# A nanobody on the strands of an acyl-CoA thioesterase

This nanobody covers a patch of β-strands on an acyl-CoA thioesterase from Eubacteriales, together with the enzyme's N-terminus and a nearby loop. The structures and outcomes described here are unverified predictions from a structural model.

Target: MRKYETEIRVIYADTDAMGIVYHTNYIKWFEAGRNEYLRQIGYPYSRLEEEGVWLPVAAVNCEYKAPARYDDILLIQTGVAEMKAATVIIKYEIYNKETGELLVTGNSKHAITDPQLKPIRLKKVNPDLFERIMSDI

Starting nanobody: EVQLVESGGGLVQTGDSLRLSCAASGSGFSDYNFAWFRQAPGKQRELVARVSSQGSTNYADFAKVRFTISRDTAKQTVYLQMSSLRPEDTAVYYCAVFDWGKRYWGQGTQVTVSS

Modelled complex:
Amino acid sequence: MRKYETEIRVIYADTDAMGIVYHTNYIKWFEAGRNEYLRQIGYPYSRLEEEGVWLPVAAVNCEYKAPARYDDILLIQTGVAEMKAATVIIKYEIYNKETGELLVTGNSKHAITDPQLKPIRLKKVNPDLFERIMSDI
Amino acid sequence: EVQLVESGGGLVQTGDSLRLSCAASGSGFSDYNFAWFRQAPGKQRELVARVSSQGSTNYADFAKVRFTISRDTAKQTVYLQMSSLRPEDTAVYYCAVFDWGKRYWGQGTQVTVSS
Repeated sequence: MRKYETEIRVIYADTDAMGIVYHTNYIKWFEAGRNEYLRQIGYPYSRLEEEGVWLPVAAVNCEYKAPARYDDILLIQTGVAEMKAATVIIKYEIYNKETGELLVTGNSKHAITDPQLKPIRLKKVNPDLFERIMSDI
Repeated sequence: EVQLVESGGGLVQTGDSLRLSCAASGSGFSDYNFAWFRQAPGKQRELVARVSSQGSTNYADFAKVRFTISRDTAKQTVYLQMSSLRPEDTAVYYCAVFDWGKRYWGQGTQVTVSS
């Protein structure tokens, strides 16, 4: 399973009064990693939408291993773990860039839909995207 | 599961160069992120360098001028080229793989830099 990487710097708006990242921000950063993954494979989210493919989130799982703090640089690793007919499972890992410490693991499950949120079969609707994703699994 | 075997350590003098190798066995080499860590006596293990499956590299501050990490998929091997070695680089050097929340370690190779 190929991994795609991006990074962010933690700002005060991301933290609680103790300067520790508030846990809901990791879900936001999973989205950042997912968007960058799609961009790096040639299908930025805007292109997906123009081609009639939406990826609404059905579930998110997040496991916190160690805290991140204000001004840390986080490496966000994203990859597709599983592709089914009308769903995709994406995995995430977040590391402290300077120490290499694993901070967070997680996954998200996405329905594959048209703009009206009706399920579609990606292999039929967009075979090029399907094959591109499958080449990395 | 992956197995990692480090080699290339030894006793060298200040200013010398040394190349560490990490041979990885098992499938999936091209998908792994690799790192070198080191642990000096009485200290915690610290990151030296990492290379992603996409070839992106990241270095600790002490390493970014003097050390180079690389990977060779054909040989299933990761390298750490160390130059301008100093006594403070004396440590056991470990190769590591990060695989979706799991971390696999080699047994380590000793690097000793004399003045």

Residues are numbered sequentially along each chain, with no antibody scheme. At the outset, binder W100 nestles among target M1, K3, T78, G79 and K91 to E93, while binder R50 forms a salt bridge with target E5. Each trial makes substitutions in the template, meaning the best design so far.

## CDR3 and its neighbors near target K3

How does D99Y in CDR3 change binding? The model predicts that it erodes binding severely. The original aspartate only grazes target K3 and E93, yet with tyrosine no reliable complex emerges. Losing the charge or adding bulk could be responsible.

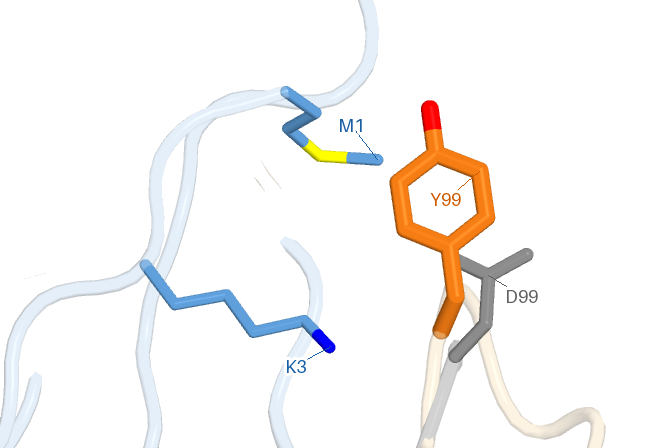
D99Y overlaid on the template's pose near target M1 and K3, with the old side chain gray, the new one orange and target residues blue. Dashes in these pictures mark polar contacts in a single prediction; some don't hold up in repeat predictions, and the text doesn't count them.

How does D99Q compare with the template? It probably falls far short. Glutamine is polar and smaller than tyrosine, but the pose is again uncertain. Both replacements remove a negative charge near target K3, which suggests that the charge matters.

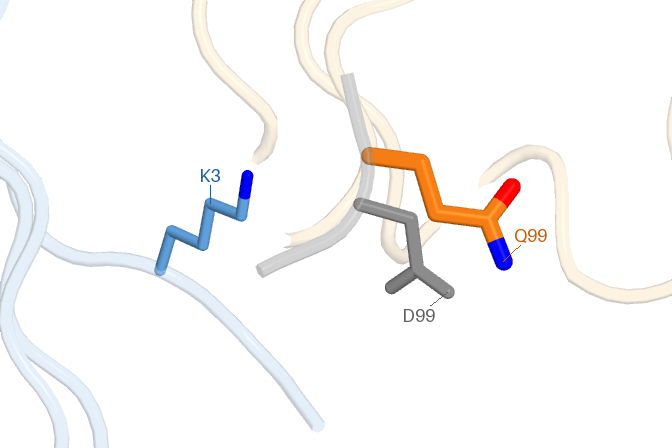
D99Q beside target K3.

What do S56N in CDR2 and F98V in CDR3 do together? Predicted binding becomes stronger, and the pair enters the template. Binder N56 brushes target E5, as serine did. Valine still rests on target Y95 but loses phenylalanine's backbone hydrogen bond to target K3. Elsewhere, binder D31 gains a backbone bond to K3, and binder Q54 settles against target Y4. This trial cannot divide the credit.

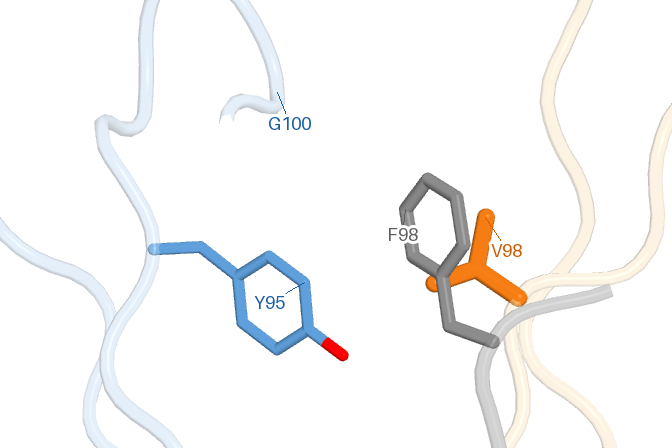
F98V with target Y95 and G100.

## CDR2 and CDR3 across the target's strands and loop

If N58Y in CDR2 were the only difference, would binding stay the same? No, it is expected to drop sharply. Asparagine lies against target K97 and hydrogen-bonds to its backbone, whereas tyrosine yields no dependable pose. A long ring probably cannot reproduce that short-range bond.

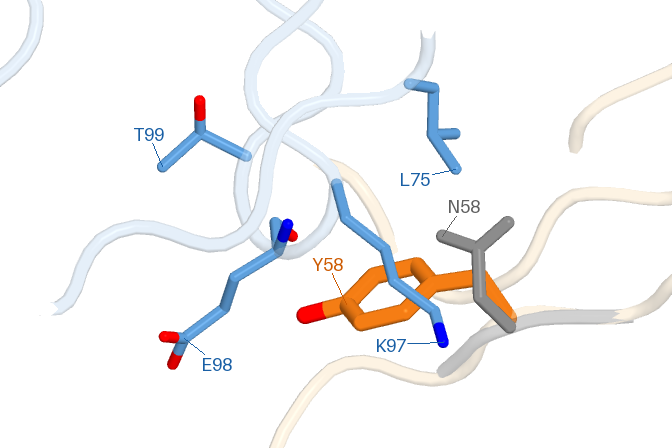
N58Y overlaid on the template's pose near target L75, K97, E98 and T99.

With S53F in CDR2 and G101P in CDR3, is binding stronger or weaker? Much weaker, by prediction, with no convincing complex. Binder S53 hardly reaches target K3, but G101 makes backbone hydrogen bonds to target E93 and Y95. Proline lacks an amide hydrogen and could disrupt them, although the bulky phenylalanine may also be at fault.

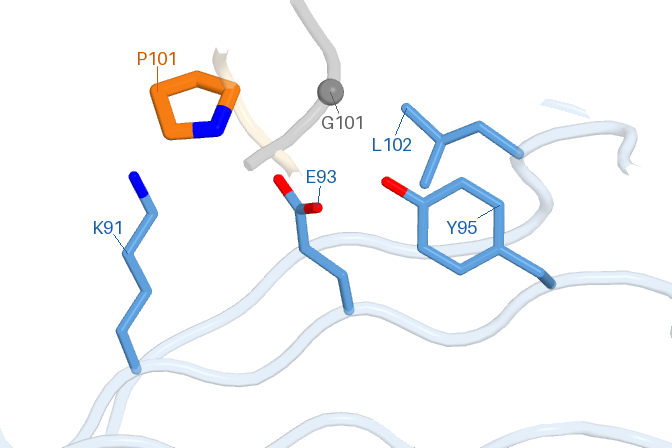
G101P overlaid on the template's pose near target K91, E93, Y95 and L102.

What does S52Y in CDR2 do to binding? It cuts modelled binding drastically. Serine makes only glancing contact with target E5, and the tyrosine variant has no settled pose. A residue with little contact may still have little room to grow.

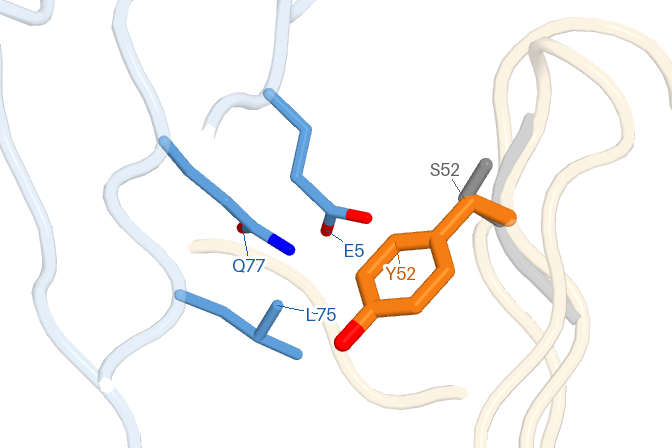
S52Y overlaid on the template's pose near target E5, L75 and Q77.

## Charges and backbone bonds along the loops

How does D99E measure up to the template? It probably underperforms. Binder D99 by now forms a salt bridge with target K3, and glutamate keeps it. A backbone hydrogen bond to K3 passes from binder D31 to V98. These contacts do not clearly explain the decline, but aspartate's shorter reach may fit better.

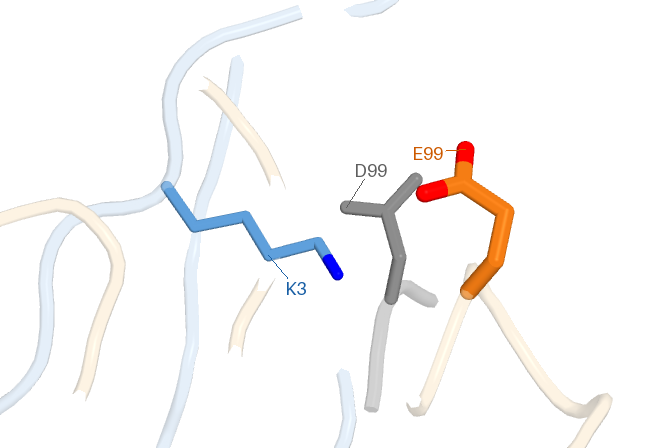
D99E beside target K3.

What follows from combining D99Y and G101R? Computed binding becomes far weaker, and the model cannot place the nanobody with confidence. Tyrosine cannot form the salt bridge to target K3, while arginine adds bulk where glycine's backbone bonds to target E93 and Y95. D99Y was already damaging alone in the starting design, so arginine's share is unknown.

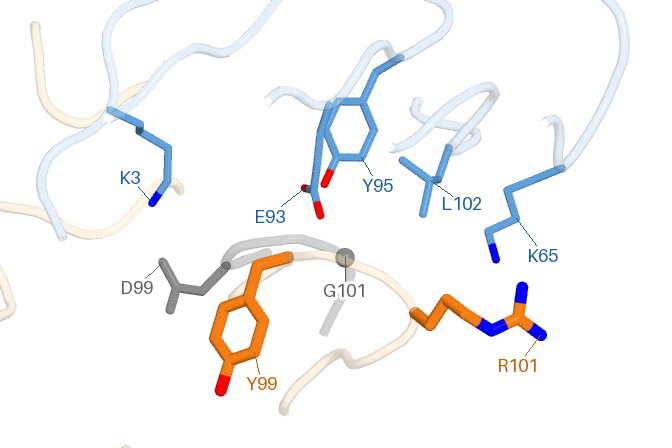
D99Y and G101R overlaid on the template's pose near target K3, K65, E93, Y95 and L102.

Would binding hold steady with N58R and G101P? No, the prediction is a steep fall, with no trustworthy pose. Arginine replaces the asparagine bonded to target K97 and brings a positive charge toward that lysine. Proline again threatens the backbone bonds to target E93 and Y95. Either could be enough.

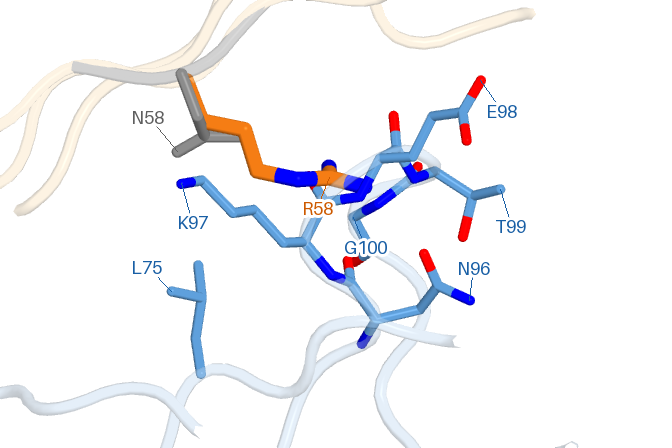
N58R overlaid on the template's pose near target L75 and the stretch from N96 to G100.

Does R103L in CDR3 make binding stronger or weaker? Far weaker, according to the model. Arginine donates a hydrogen bond to the backbone of target G100. Leucine's side chain cannot, which may be why its pose is unresolved.

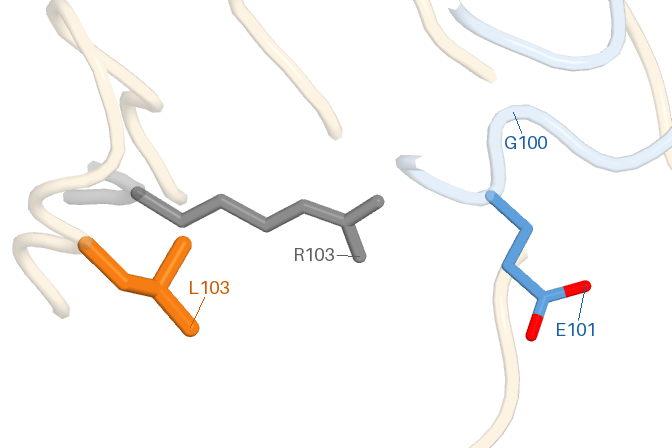
R103L with target G100 and E101.

How do Q54L in CDR2 and R103E affect binding? Together they are predicted to undermine it badly, leaving no credible pose. Leucine replaces a glutamine resting on target Y4, and glutamate cannot donate arginine's bond to target G100. The previous trial makes position 103 a suspect, but Q54L is untested alone.

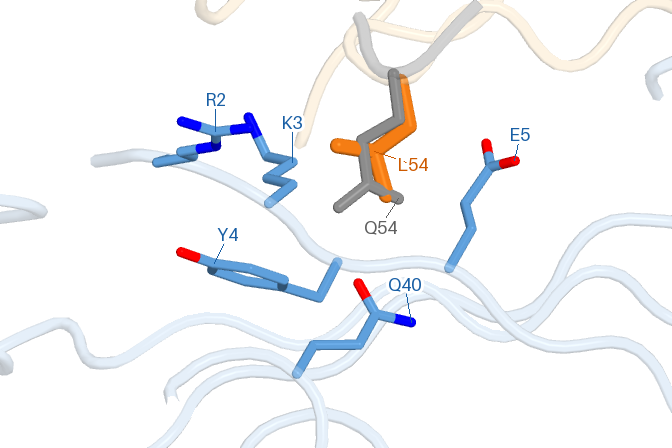
Q54L with target R2, K3, Y4, E5 and Q40.

## Around the target's N-terminal segment

How does the reversion N56S fare against the template? It probably does worse. Asparagine touches target E5 lightly, while the shorter serine makes no consistent contact. This suggests that S56N contributed to the earlier gain alongside F98V.

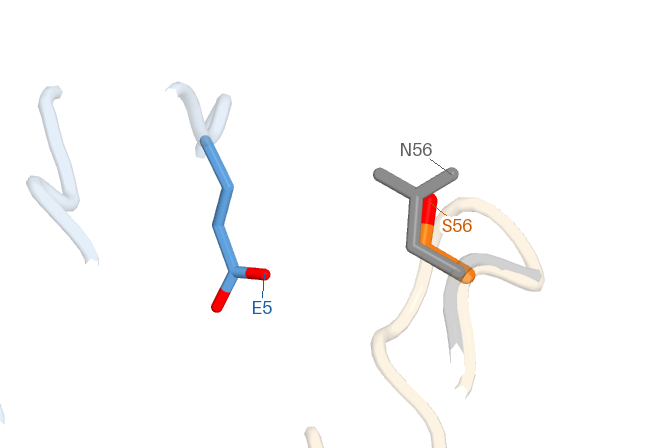
N56S near target E5.

What consequence does N33D in CDR1 have? Predicted binding strengthens, and the substitution is kept. Asparagine simply lies against target K3. Aspartate preserves that fit, adds a salt bridge to the lysine and hydrogen-bonds to target Q77, so matching charge is a likely cause. Binder N56 also gains a hydrogen bond to target E5, and binder W100 one to the backbone of target M1. The backbone bond to K3 shifts from binder D31 to V98.

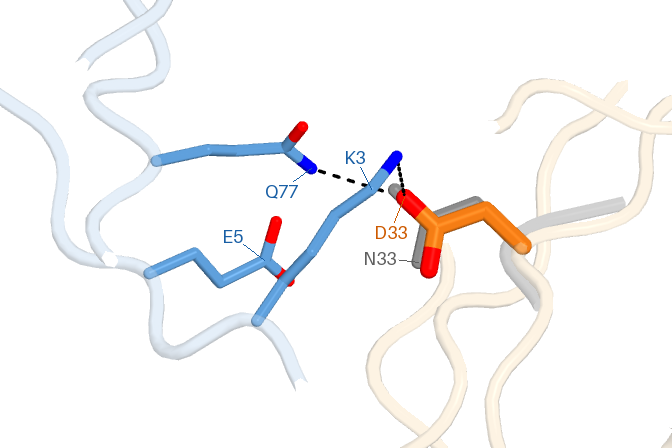
N33D with target K3, E5 and Q77.

With D31L in CDR1 as the only change, would binding be the same? No, it is expected to increase, and L31 joins the template. Aspartate scarcely meets target R2, whereas leucine packs against it, plausibly using the arginine's hydrocarbon stem. Binder Q54 gains a hydrogen bond to the backbone of target E5, although binder W100 loses contact with target Y92.

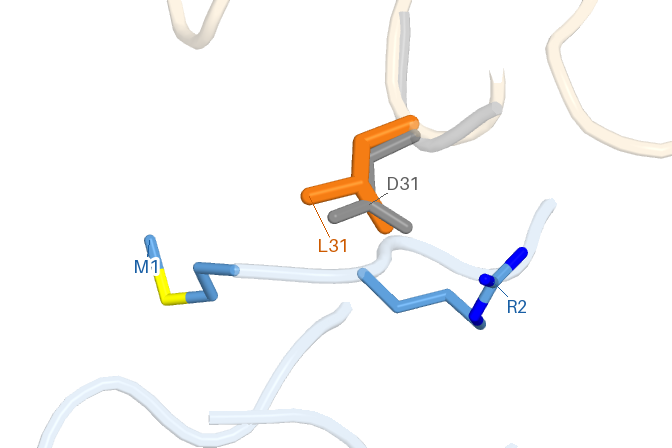
D31L with target M1 and R2.

Is binding stronger or weaker with S30E in CDR1? Neither: the prediction is about equal, so the template keeps serine. Both side chains only skim target R2, and the new negative charge forms no salt bridge.

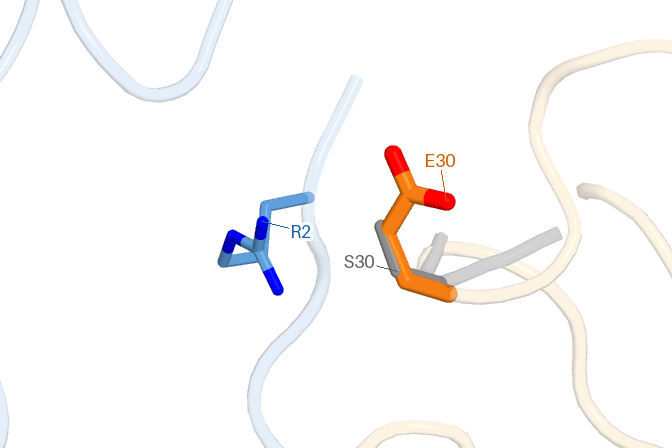
S30E near target R2.

How do S30E and V98Y together change binding? They boost it in the model, and both are adopted. Binder E30 still only skims target R2. Tyrosine keeps valine's contact with target Y95 and gives up the backbone bond to target K3, but hydrogen-bonds to the backbone of target G100. An unfavorable approach between binder D61 and target E98 also disappears. Since S30E alone made little difference, V98Y probably drives the gain.

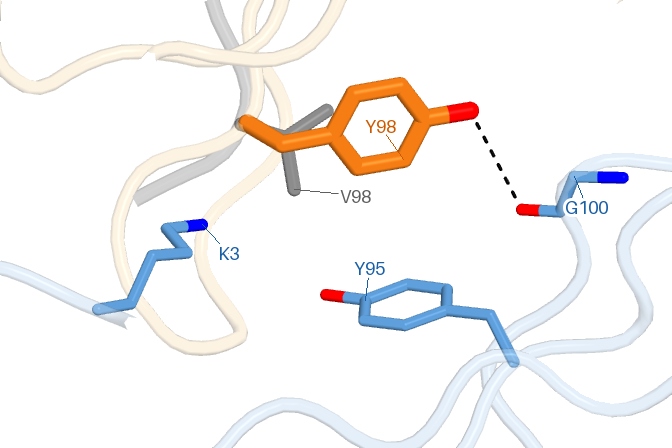
V98Y with target K3, Y95 and G100.

## The interface as a whole

The best design carries S30E, D31L, N33D, S56N and F98Y. It is predicted to bind far better than the starting nanobody, with a confidently modelled interface.

Final nanobody: EVQLVESGGGLVQTGDSLRLSCAASGSGFELYDFAWFRQAPGKQRELVARVSSQGNTNYADFAKVRFTISRDTAKQTVYLQMSSLRPEDTAVYYCAVYDWGKRYWGQGTQVTVSS

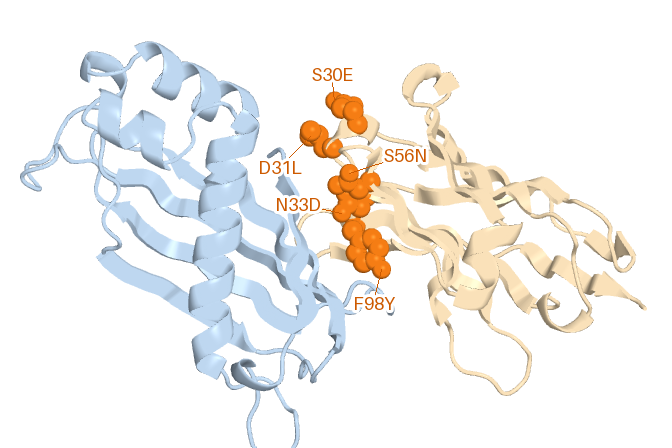
The final complex, with the target pale blue, the binder pale orange and side chains that differ from the start as orange spheres.

Near the target's N-terminus, the predictions favor aspartates at binder positions 33 and 99 to complement target K3, even though D33 also sits near the like-charged target E5. They prefer leucine at binder 31 against target R2, and asparagine at binder 56 for a hydrogen bond to E5.

At the target's loop, they favor side chains that bond to exposed backbone: binder N58 to target K97, and binder Y98 and R103 to target G100. Y98 also packs on target Y95.

Binder W100 provides the broadest packing, R50 pairs with target E5, and L47 rests on target T99, but none is varied here. Binder Q54, lying on target Y4, and G101, whose backbone bonds to target E93, change only alongside other residues, so the case for keeping them is less direct.

The predictions argue against tyrosine at binder 52 or 58, against replacing R103 with a side chain unable to donate a hydrogen bond, and against neutralizing or lengthening D99.